# Antibody Fv design against a Turicibacter cupin

Target, a cupin from Turicibacter: MSEQNQFYKLKSLNEAQRVIASNSKFRTVYFKFDVGRGLPKHSHNGYATIYVIKGEIGMSFSDGQSYELLTGDFLSFDARVEHDVLATLESEILVTISESLD

Starting Fv, each chain numbered sequentially: VH: EVQLVESGGGLVQPGGSLRLSCAASGFTFSYGAMHWVRQAPGKGLEWVASIFPIIDGTSYADSVKGRFTISADTSKNTAYLQMNSLRAEDTAVYYCARNQSETVEPGIPIAYWGQGTLVTVSS VL: DIQMTQSPSSLSASVGDRVTITCRASQSIGSWLAWYQQKPGKAPKLLIYSASSLQSGVPSRFSGSRSGTDFTLTISSLQPEDFATYYCQQYNSYPRTFGQGTKVEIK

Co-folded model of the target and the binder:
């Protein structure tokens, strides 16, 4: 079954989290975090991206890598490596998790 | 209103397997974290595993990594704990638990607990 | 991993006593600490979250406080139903870790 095209004005969302796209290949979730909030340490059996709409987040990976992402920054990563997300400023982000494109 | 009901505990030999189930109601399963927390007889509480369905994420205690798998079936509002290669030290009451709120953040305490199901690993 | 060192491991008290239980984190956890009460054969019950916030339905004789990495649960006037084991848990990071527990017994 094919999905209808979905249009969102993200600035109109008044929610802490919202699934804005979900299908058999990927899911994109909008998150809004107050300072000191974020995503717990976890892994996902696949790949992911994070785009910072607004704010500042830190990401830590279990292999020792870390990143500071500011407004407009984008990171593509192997989500199988354990990681977390910490908002160091009030932040809005898009997280996409994906399955294989095969 | 929030209800959590565990099942699947029992007696098993070392090296064996069990699958625990946690039937949940009264909240949106895909938004909130679900946890398994265990308590060995006469001992304290130990966090075992968490699942974060909205981001398809999981997290495990080092003592169970590679042996236990947490999963969820959102259509049945049920979480599972597949326990393989069981050891005597895995003997415990296993609680299913849920965060206070439906958001998936590390700063949210566990607030809702099931009744627990006993797993005994003995020869 | 963040270790939670809880003290004392047990205490004896009388109804009406003021009881204080302490939990120390091995690293900063901000205010992300919860206190649980557990009675024999029962699941834990959330009393305090965010170090000092009282969970709905919990009597006001329970209170929590934080000083740096030291956290305190206080029962201002112990009641018969308060004889139980109390656990702290940090939820700042994973693994989520509990203190060893404090058994509060009738004197």
């Amino acid at each position: 079954m094919s999905e209808q095209n979905q249009f969102y004005k993200l600035k109109s969302l008044n929610e802490a989290q919202r699934v804005i796209a979900s299908n058999s290949k990927f899911r994109t979730v909008y998150f809004k975090f107050d300072v000191g909030r974020g995503l717990p340490k976890h892994s996902h059996n696949g790949y992911a991206t994070i785009y910072v709409i607004k704010g500042e987040i830190g990401m830590s990976f279990s292999d020792g890598q870390s990143y500071e992402l500011l407004t407009g920054d984008f990171l593509s990563f192997d989500a199988r490596v354990e990681h977390d997300v910490l908002a160091t400023l009030e932040s809005e982000i898009l997280v996409t998790i994906s399955e294989s494109l095969d | 209103e929030v209800q959590l009901v565990e099942s699947g505990g029992g007696l098993v030999q070392p090296g064996g397997s069990l699958r625990l189930s946690c039937a949940a109601s009264g909240f949106t399963f895909s938004y909130g974290a679900m946890h398994w927390v265990r308590q060995a007889p006469g001992k304290g509480l130990e966090w075992v595993a968490s699942i974060f369905p909205i981001i398809d994420g999981t997290s495990y205690a080092d003592s169970v990594k590679g042996r236990f798998t947490i999963s969820a079936d959102t259509s049945k509002n049920t979480a599972y704990l597949q326990m393989n290669s069981l050891r005597a030290e895995d003997t415990a009451v296993y609680y299913c638990a849920r965060n206070q709120s439906e958001t998936v953040e590390p700063g949210i305490p566990i607030a809702y607990w099931g009744q627990g199901t006993l797993v005994t690993v003995s020869s | 991993d963040i270790q939670m060192t809880q003290s004392p491991s047990s205490l004896s008290a009388s109804v009406g006593d003021r009881v204080t239980i302490t939990c120390r984190a091995s690293q900063s956890i901000g205010s992300w600490l919860a206190w649980y009460q557990q009675k024999p054969g029962k699941a834990p019950k959330l009393l305090i979250y965010s170090a000092s916030s009282l969970q709905s339905g919990v009597p006001s004789r329970f209170s929590g406080s934080r000083s740096g990495t030291d956290f305190t649960l206080t029962i201002s006037s112990l009641q018969p139903e308060d004889f139980a084991t109390y656990y702290c848990q940090q939820y700042n990071s994973y693994p989520r870790t509990f203190g060893q527990g404090t058994k509060v017994e009738i004197k």

All structures and binding outcomes here come from prediction, and none has been measured.

## Contacts with Q17 and P40

The first mutant is H:T103I (H: and L: mark the binder's heavy and light chains, and target residues have no prefix). H:T103, in CDR-H3, rests against Q17. In our computational screen, the substitution is predicted to strengthen binding, and the mutant becomes the current lead. Isoleucine meets the same Q17, so any gain may come from its larger nonpolar surface.

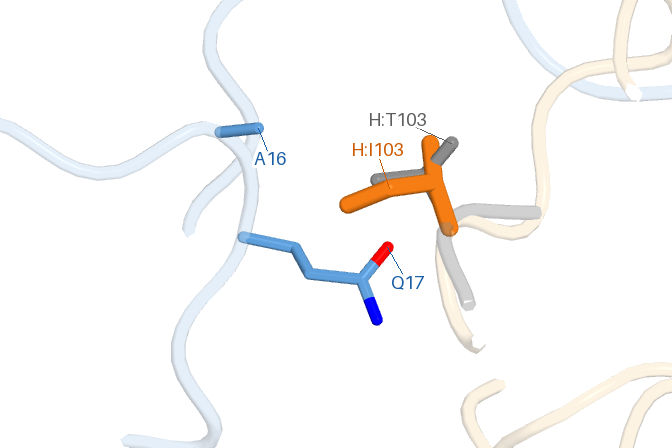
H:T103I beside A16 and Q17, with the old side chain in gray, the new one in orange and target residues in blue. In every panel, a dashed line is a polar contact in that particular model; the description keeps to bonds found in a majority of the models.

H:F52L changes a CDR-H2 ring that lies against P40 and H42. Probably, it leaves the binder holding the target less tightly, and the current lead stands. Leucine keeps P40 but loses H42, which suggests that the broad aromatic face is needed to span both.

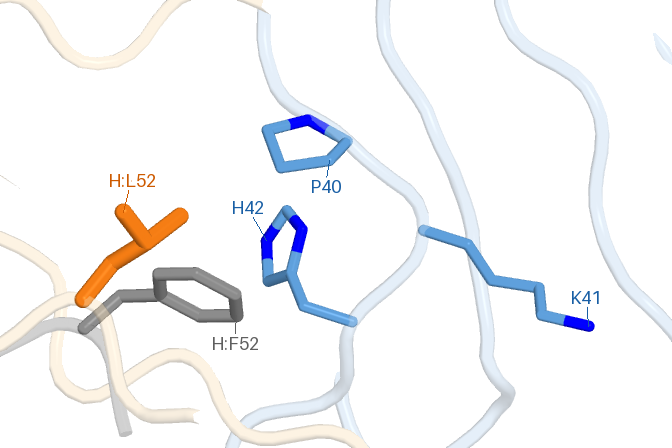
H:F52L with P40, K41 and H42.

## Around R37 and F31

H:P106N + L:Y94I replaces a CDR-H3 proline touching L39 and P40 and a CDR-L3 tyrosine touching P40. With this pair, engagement with the target will likely be enhanced, and both substitutions enter the current lead. H:N106 hydrogen-bonds to R37 and to the G38 backbone, while L:I94 sits against K41. Replacing proline frees a backbone NH, which plausibly helps the loop pair with this strand, though neither substitution is tested alone.

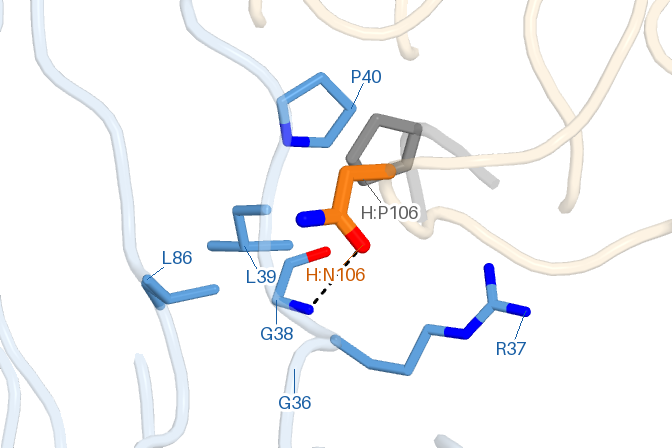
H:P106N with the G36 to P40 segment and L86.

L:W32K alters the CDR-L1 tryptophan that lies against R37. The prediction for this mutant is looser binding, so tryptophan stays. Lysine hydrogen-bonds to the G36 backbone but gives up the R37 packing. An aromatic ring probably suits arginine better than another positive charge does.

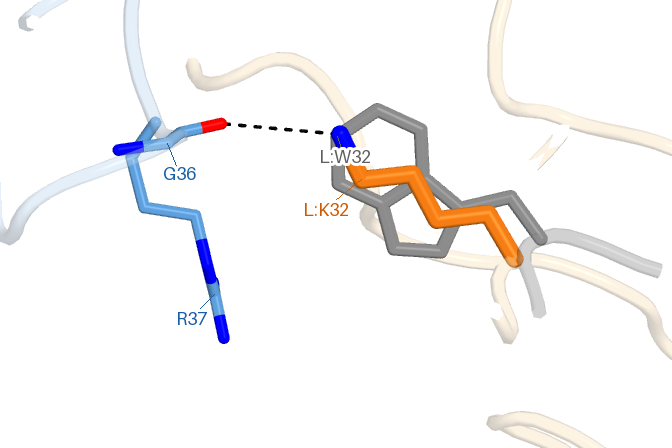
L:W32K with G36 and R37.

In H:I55Y + H:E105K, the original isoleucine contacts F31, L39 and H42, and the glutamate touches F33 and forms a salt bridge with R37. The pair appears detrimental to modelled binding and is dropped. Tyrosine keeps the same neighbors, while lysine puts a like charge beside R37. Repulsion is a likely cause, but the bulkier tyrosine may also contribute.

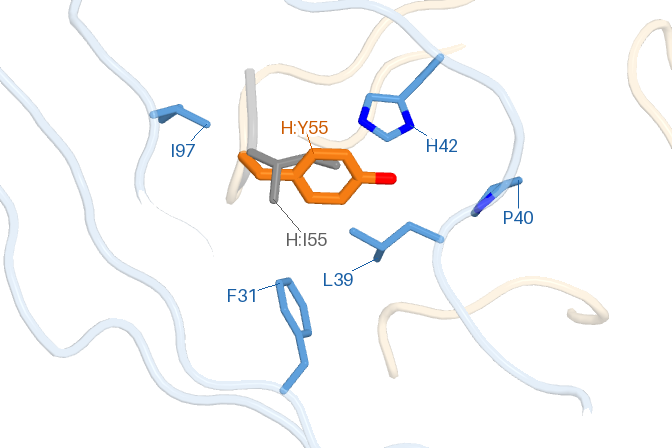
H:I55Y with F31, L39, P40, H42 and I97.

## The middle of CDR-H3

H:V104I enlarges a residue whose backbone hydrogen-bonds to Q17. Against the current lead, its predicted binding is judged equivalent, and valine is retained. The bond persists and the extra carbon finds no new partner.

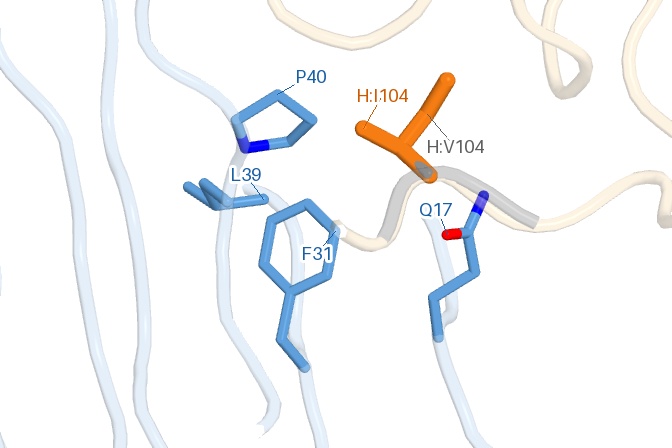
H:V104I with Q17, F31, L39 and P40.

H:N106V removes a side-chain amide that bonds to the G38 backbone, from a residue also touching R37 and P40. The screen predicts essentially unchanged binding, so the current lead holds. Valine preserves the main-chain bonds to R37 and G38 and rests on G38, L39 and P40. The backbone may therefore matter more here than the amide.

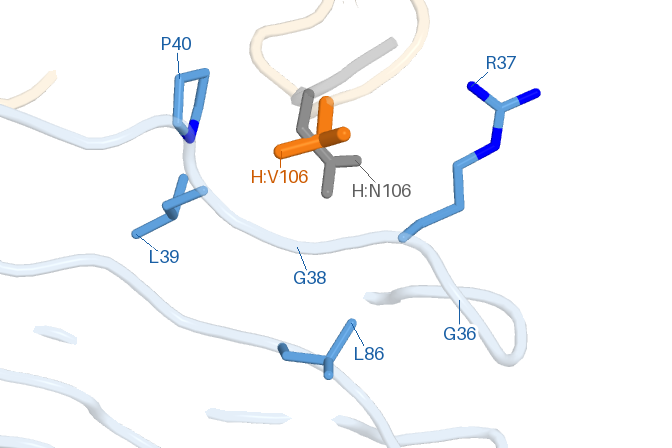
H:N106V with the G36 to P40 segment and L86.

H:N106R puts a long, charged side chain at the same site beside R37, G38 and P40. It probably leaves the binder holding on about as tightly, and asparagine stays. Arginine keeps the main-chain bonds, reaches L39 and L86, and forms a salt bridge with D84. The cost of desolvating and ordering it may offset those additions.

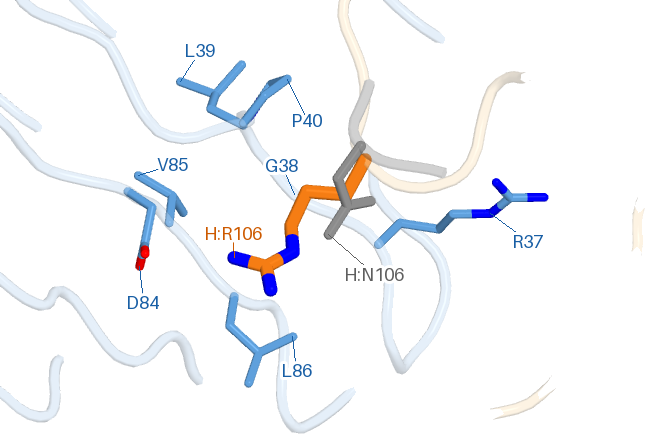
H:N106R with R37 to P40 and D84 to L86.

## CDR-H2 and the partners of R37

H:P53V + L:W32E replaces a proline whose backbone bonds to R27 and the tryptophan against R37. If the binder takes on both, engagement will likely be preserved, and the current lead is unchanged. L:E32 forms a salt bridge with R37, but H:V53 only grazes R27 and H:G107 loses its bond to R37. Gains and losses may cancel.

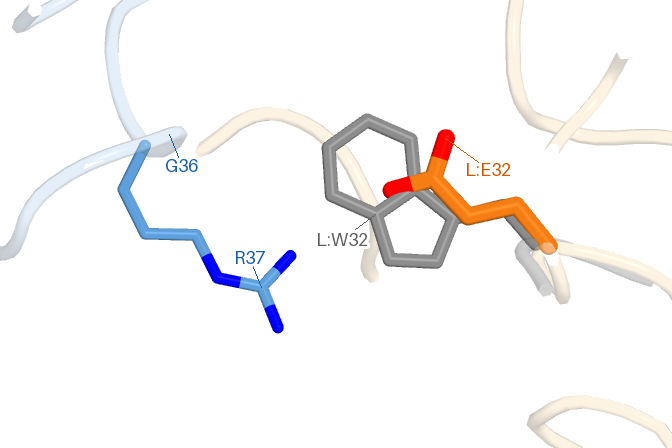
L:W32E with G36 and R37.

H:G57S + H:N106D changes a CDR-H2 glycine that scarcely reaches H42 and S43, along with the asparagine bonded to R37 and G38. This mutant is predicted to bind far more loosely and is set aside. Serine presses against H42 and H44. Aspartate keeps the main-chain bonds but cannot donate the side-chain bond to G38, and its charge may be unwelcome near D84. Either substitution could be responsible.

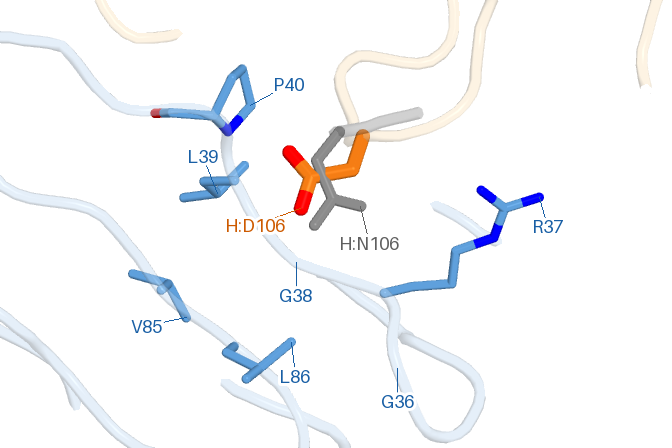
H:N106D with G36 to P40, V85 and L86.

H:P53L acts alone on the proline whose backbone bonds to R27. It appears beneficial to predicted binding and joins the current lead. Leucine keeps that bond without adding contacts of its own, while H:I54 gains Q17 and F31 and framework H:K65 regains a salt bridge with E82. The effect is probably indirect, perhaps through a resettling of the loop.

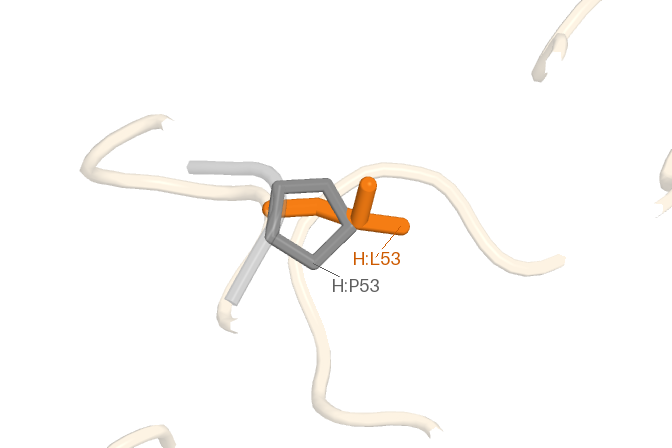
H:P53L, with no target residue near enough to be drawn.

H:I55A + H:N106S shortens the isoleucine against F31, L39 and H42 and the asparagine that now bonds to the backbones of both G36 and G38. Its computed binding is judged far worse, and the current lead is kept. Alanine loses F31 and L39, while serine retains the bonds to R37 and G38 but loses the G36 bond and the packing. Since position 106 tolerates valine and arginine, a gap at 55 is the likelier cause, although the pair cannot establish that.

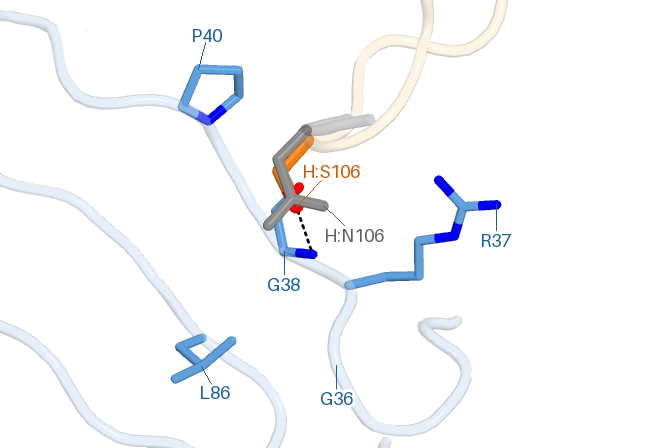
H:N106S with G36, R37, G38, P40 and L86.

## The flanks of the CDR-H3 contact

H:G107A adds a methyl group to a residue whose backbone bonds to R37. In the screen, binding is predicted to stay about the same, and glycine remains. The bond survives, suggesting there is room for the methyl but little for it to gain.

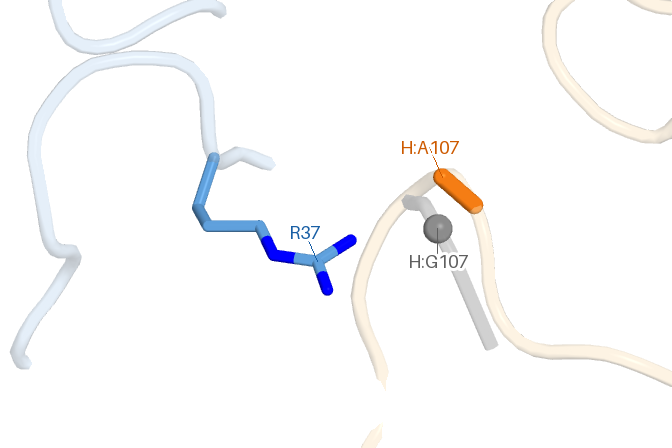
H:G107A with R37.

H:I103N makes a polar residue of the isoleucine touching A16 and Q17. Probably, the mutant binds just about as tightly, so it does not displace the current lead. Asparagine keeps Q17 and loses A16. Elsewhere, H:E105 loses its salt bridge with R37 as H:D56 gains one with R27, so the shifts may balance.

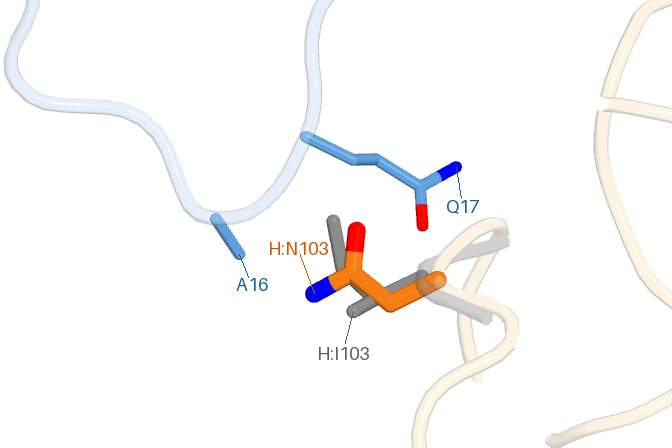
H:I103N with A16 and Q17.

## Near Q17 and the K41 to H44 loop

H:G57S + H:V104L alters the glycine at the edge of H42 and S43 and the valine whose backbone bonds to Q17. With both, engagement will likely be impaired, and neither is adopted. Serine again meets H42 and H44, and leucine adds L39 and P40. However, H:I55 loses L39 and H:I54 loses F31, so the larger residues may be displacing useful packing.

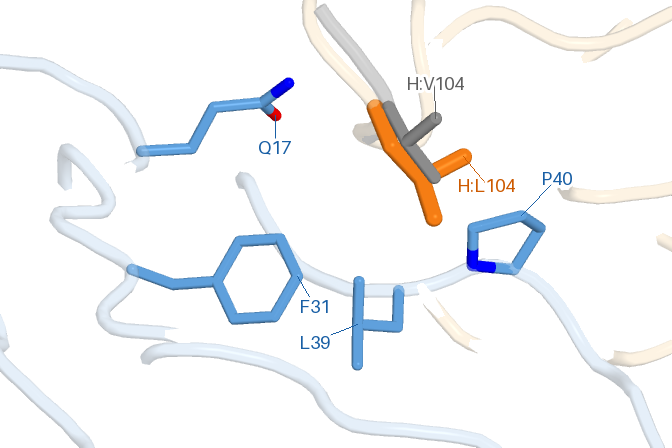
H:V104L with Q17, F31, L39 and P40.

H:G57S is next tried alone, replacing the glycine that skims H42 and S43. The prediction is looser binding, so glycine stays. Serine contacts H42 and H44 but may crowd them or strain a turn that suits glycine. It could account for the loss seen with H:V104L and for part of the larger loss with H:N106D.

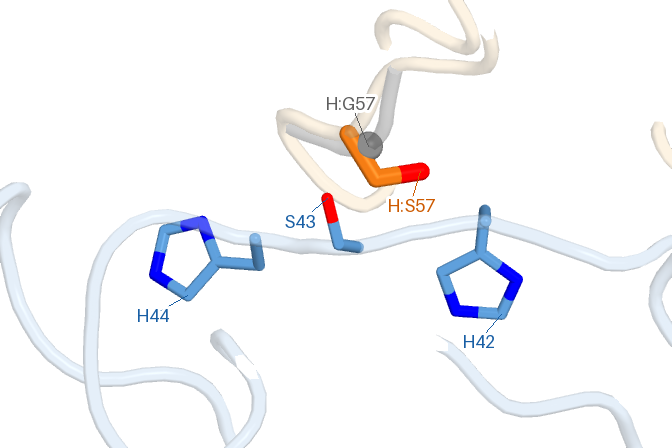
H:G57S with H42, S43 and H44.

H:I103T restores the starting residue where isoleucine touches A16 and Q17. The reversion appears inconsequential for predicted binding, and the current lead keeps isoleucine. Threonine retains Q17, and the salt bridges shift as they do with asparagine. The early advantage of isoleucine thus seems to depend on the surrounding sequence.

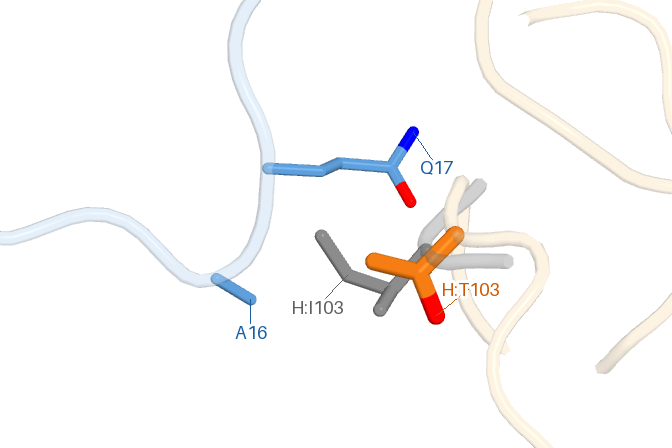
H:I103T with A16 and Q17.

H:S59I enlarges a CDR-H2 serine that only brushes K41, H42 and E82. Its modelled binding is judged equivalent to that of the current lead, which stands. Isoleucine rests against each of them, but a nonpolar group may gain little on so polar a surface.

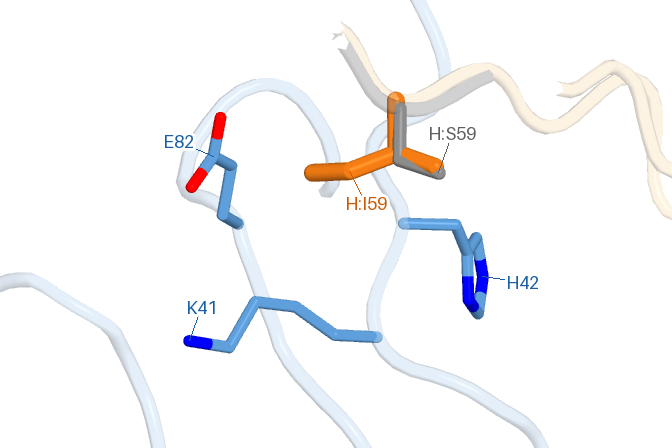
H:S59I with K41, H42 and E82.

## What the target wants

The best design carries H:P53L + H:T103I + H:P106N + L:Y94I. It is predicted to bind far better than the starting Fv, with a confidently modelled interface.

Final sequence: VH: EVQLVESGGGLVQPGGSLRLSCAASGFTFSYGAMHWVRQAPGKGLEWVASIFLIIDGTSYADSVKGRFTISADTSKNTAYLQMNSLRAEDTAVYYCARNQSEIVENGIPIAYWGQGTLVTVSS VL: DIQMTQSPSSLSASVGDRVTITCRASQSIGSWLAWYQQKPGKAPKLLIYSASSLQSGVPSRFSGSRSGTDFTLTISSLQPEDFATYYCQQYNSIPRTFGQGTKVEIK

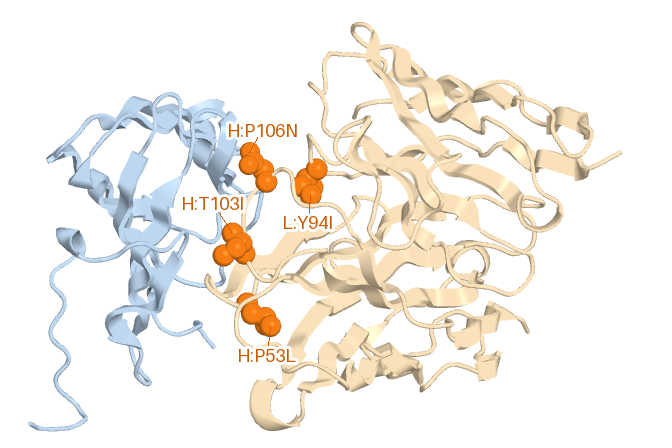
The final complex, with the target in pale blue, the binder in pale orange and side chains that differ from the start as orange spheres.

The predictions favor a hydrophobic CDR-H2, with an aromatic H:F52 across P40 and H42, leucine at H:53, H:I54 against V19, V29 and F31, and H:I55 against F31, L39 and H42. H:G57 is best left as glycine, between H:D56 and H:T58, which hydrogen-bond to H44 and S43.

In CDR-H3, the models favor a non-proline residue at H:106 whose backbone can bond to R37 and G38, with asparagine, valine and arginine serving similarly. R37 is well matched by the acidic H:E105 and the aromatic L:W32, while L:I94 covers K41. H:59, H:103, H:104 and H:107 tolerate some variation without further predicted gain.

The predictions argue against lysine at L:32, leucine at H:52 and serine at H:57. Lysine at H:105, aspartate at H:106 and large size changes at H:55 are also suspect, though that evidence comes only from paired substitutions.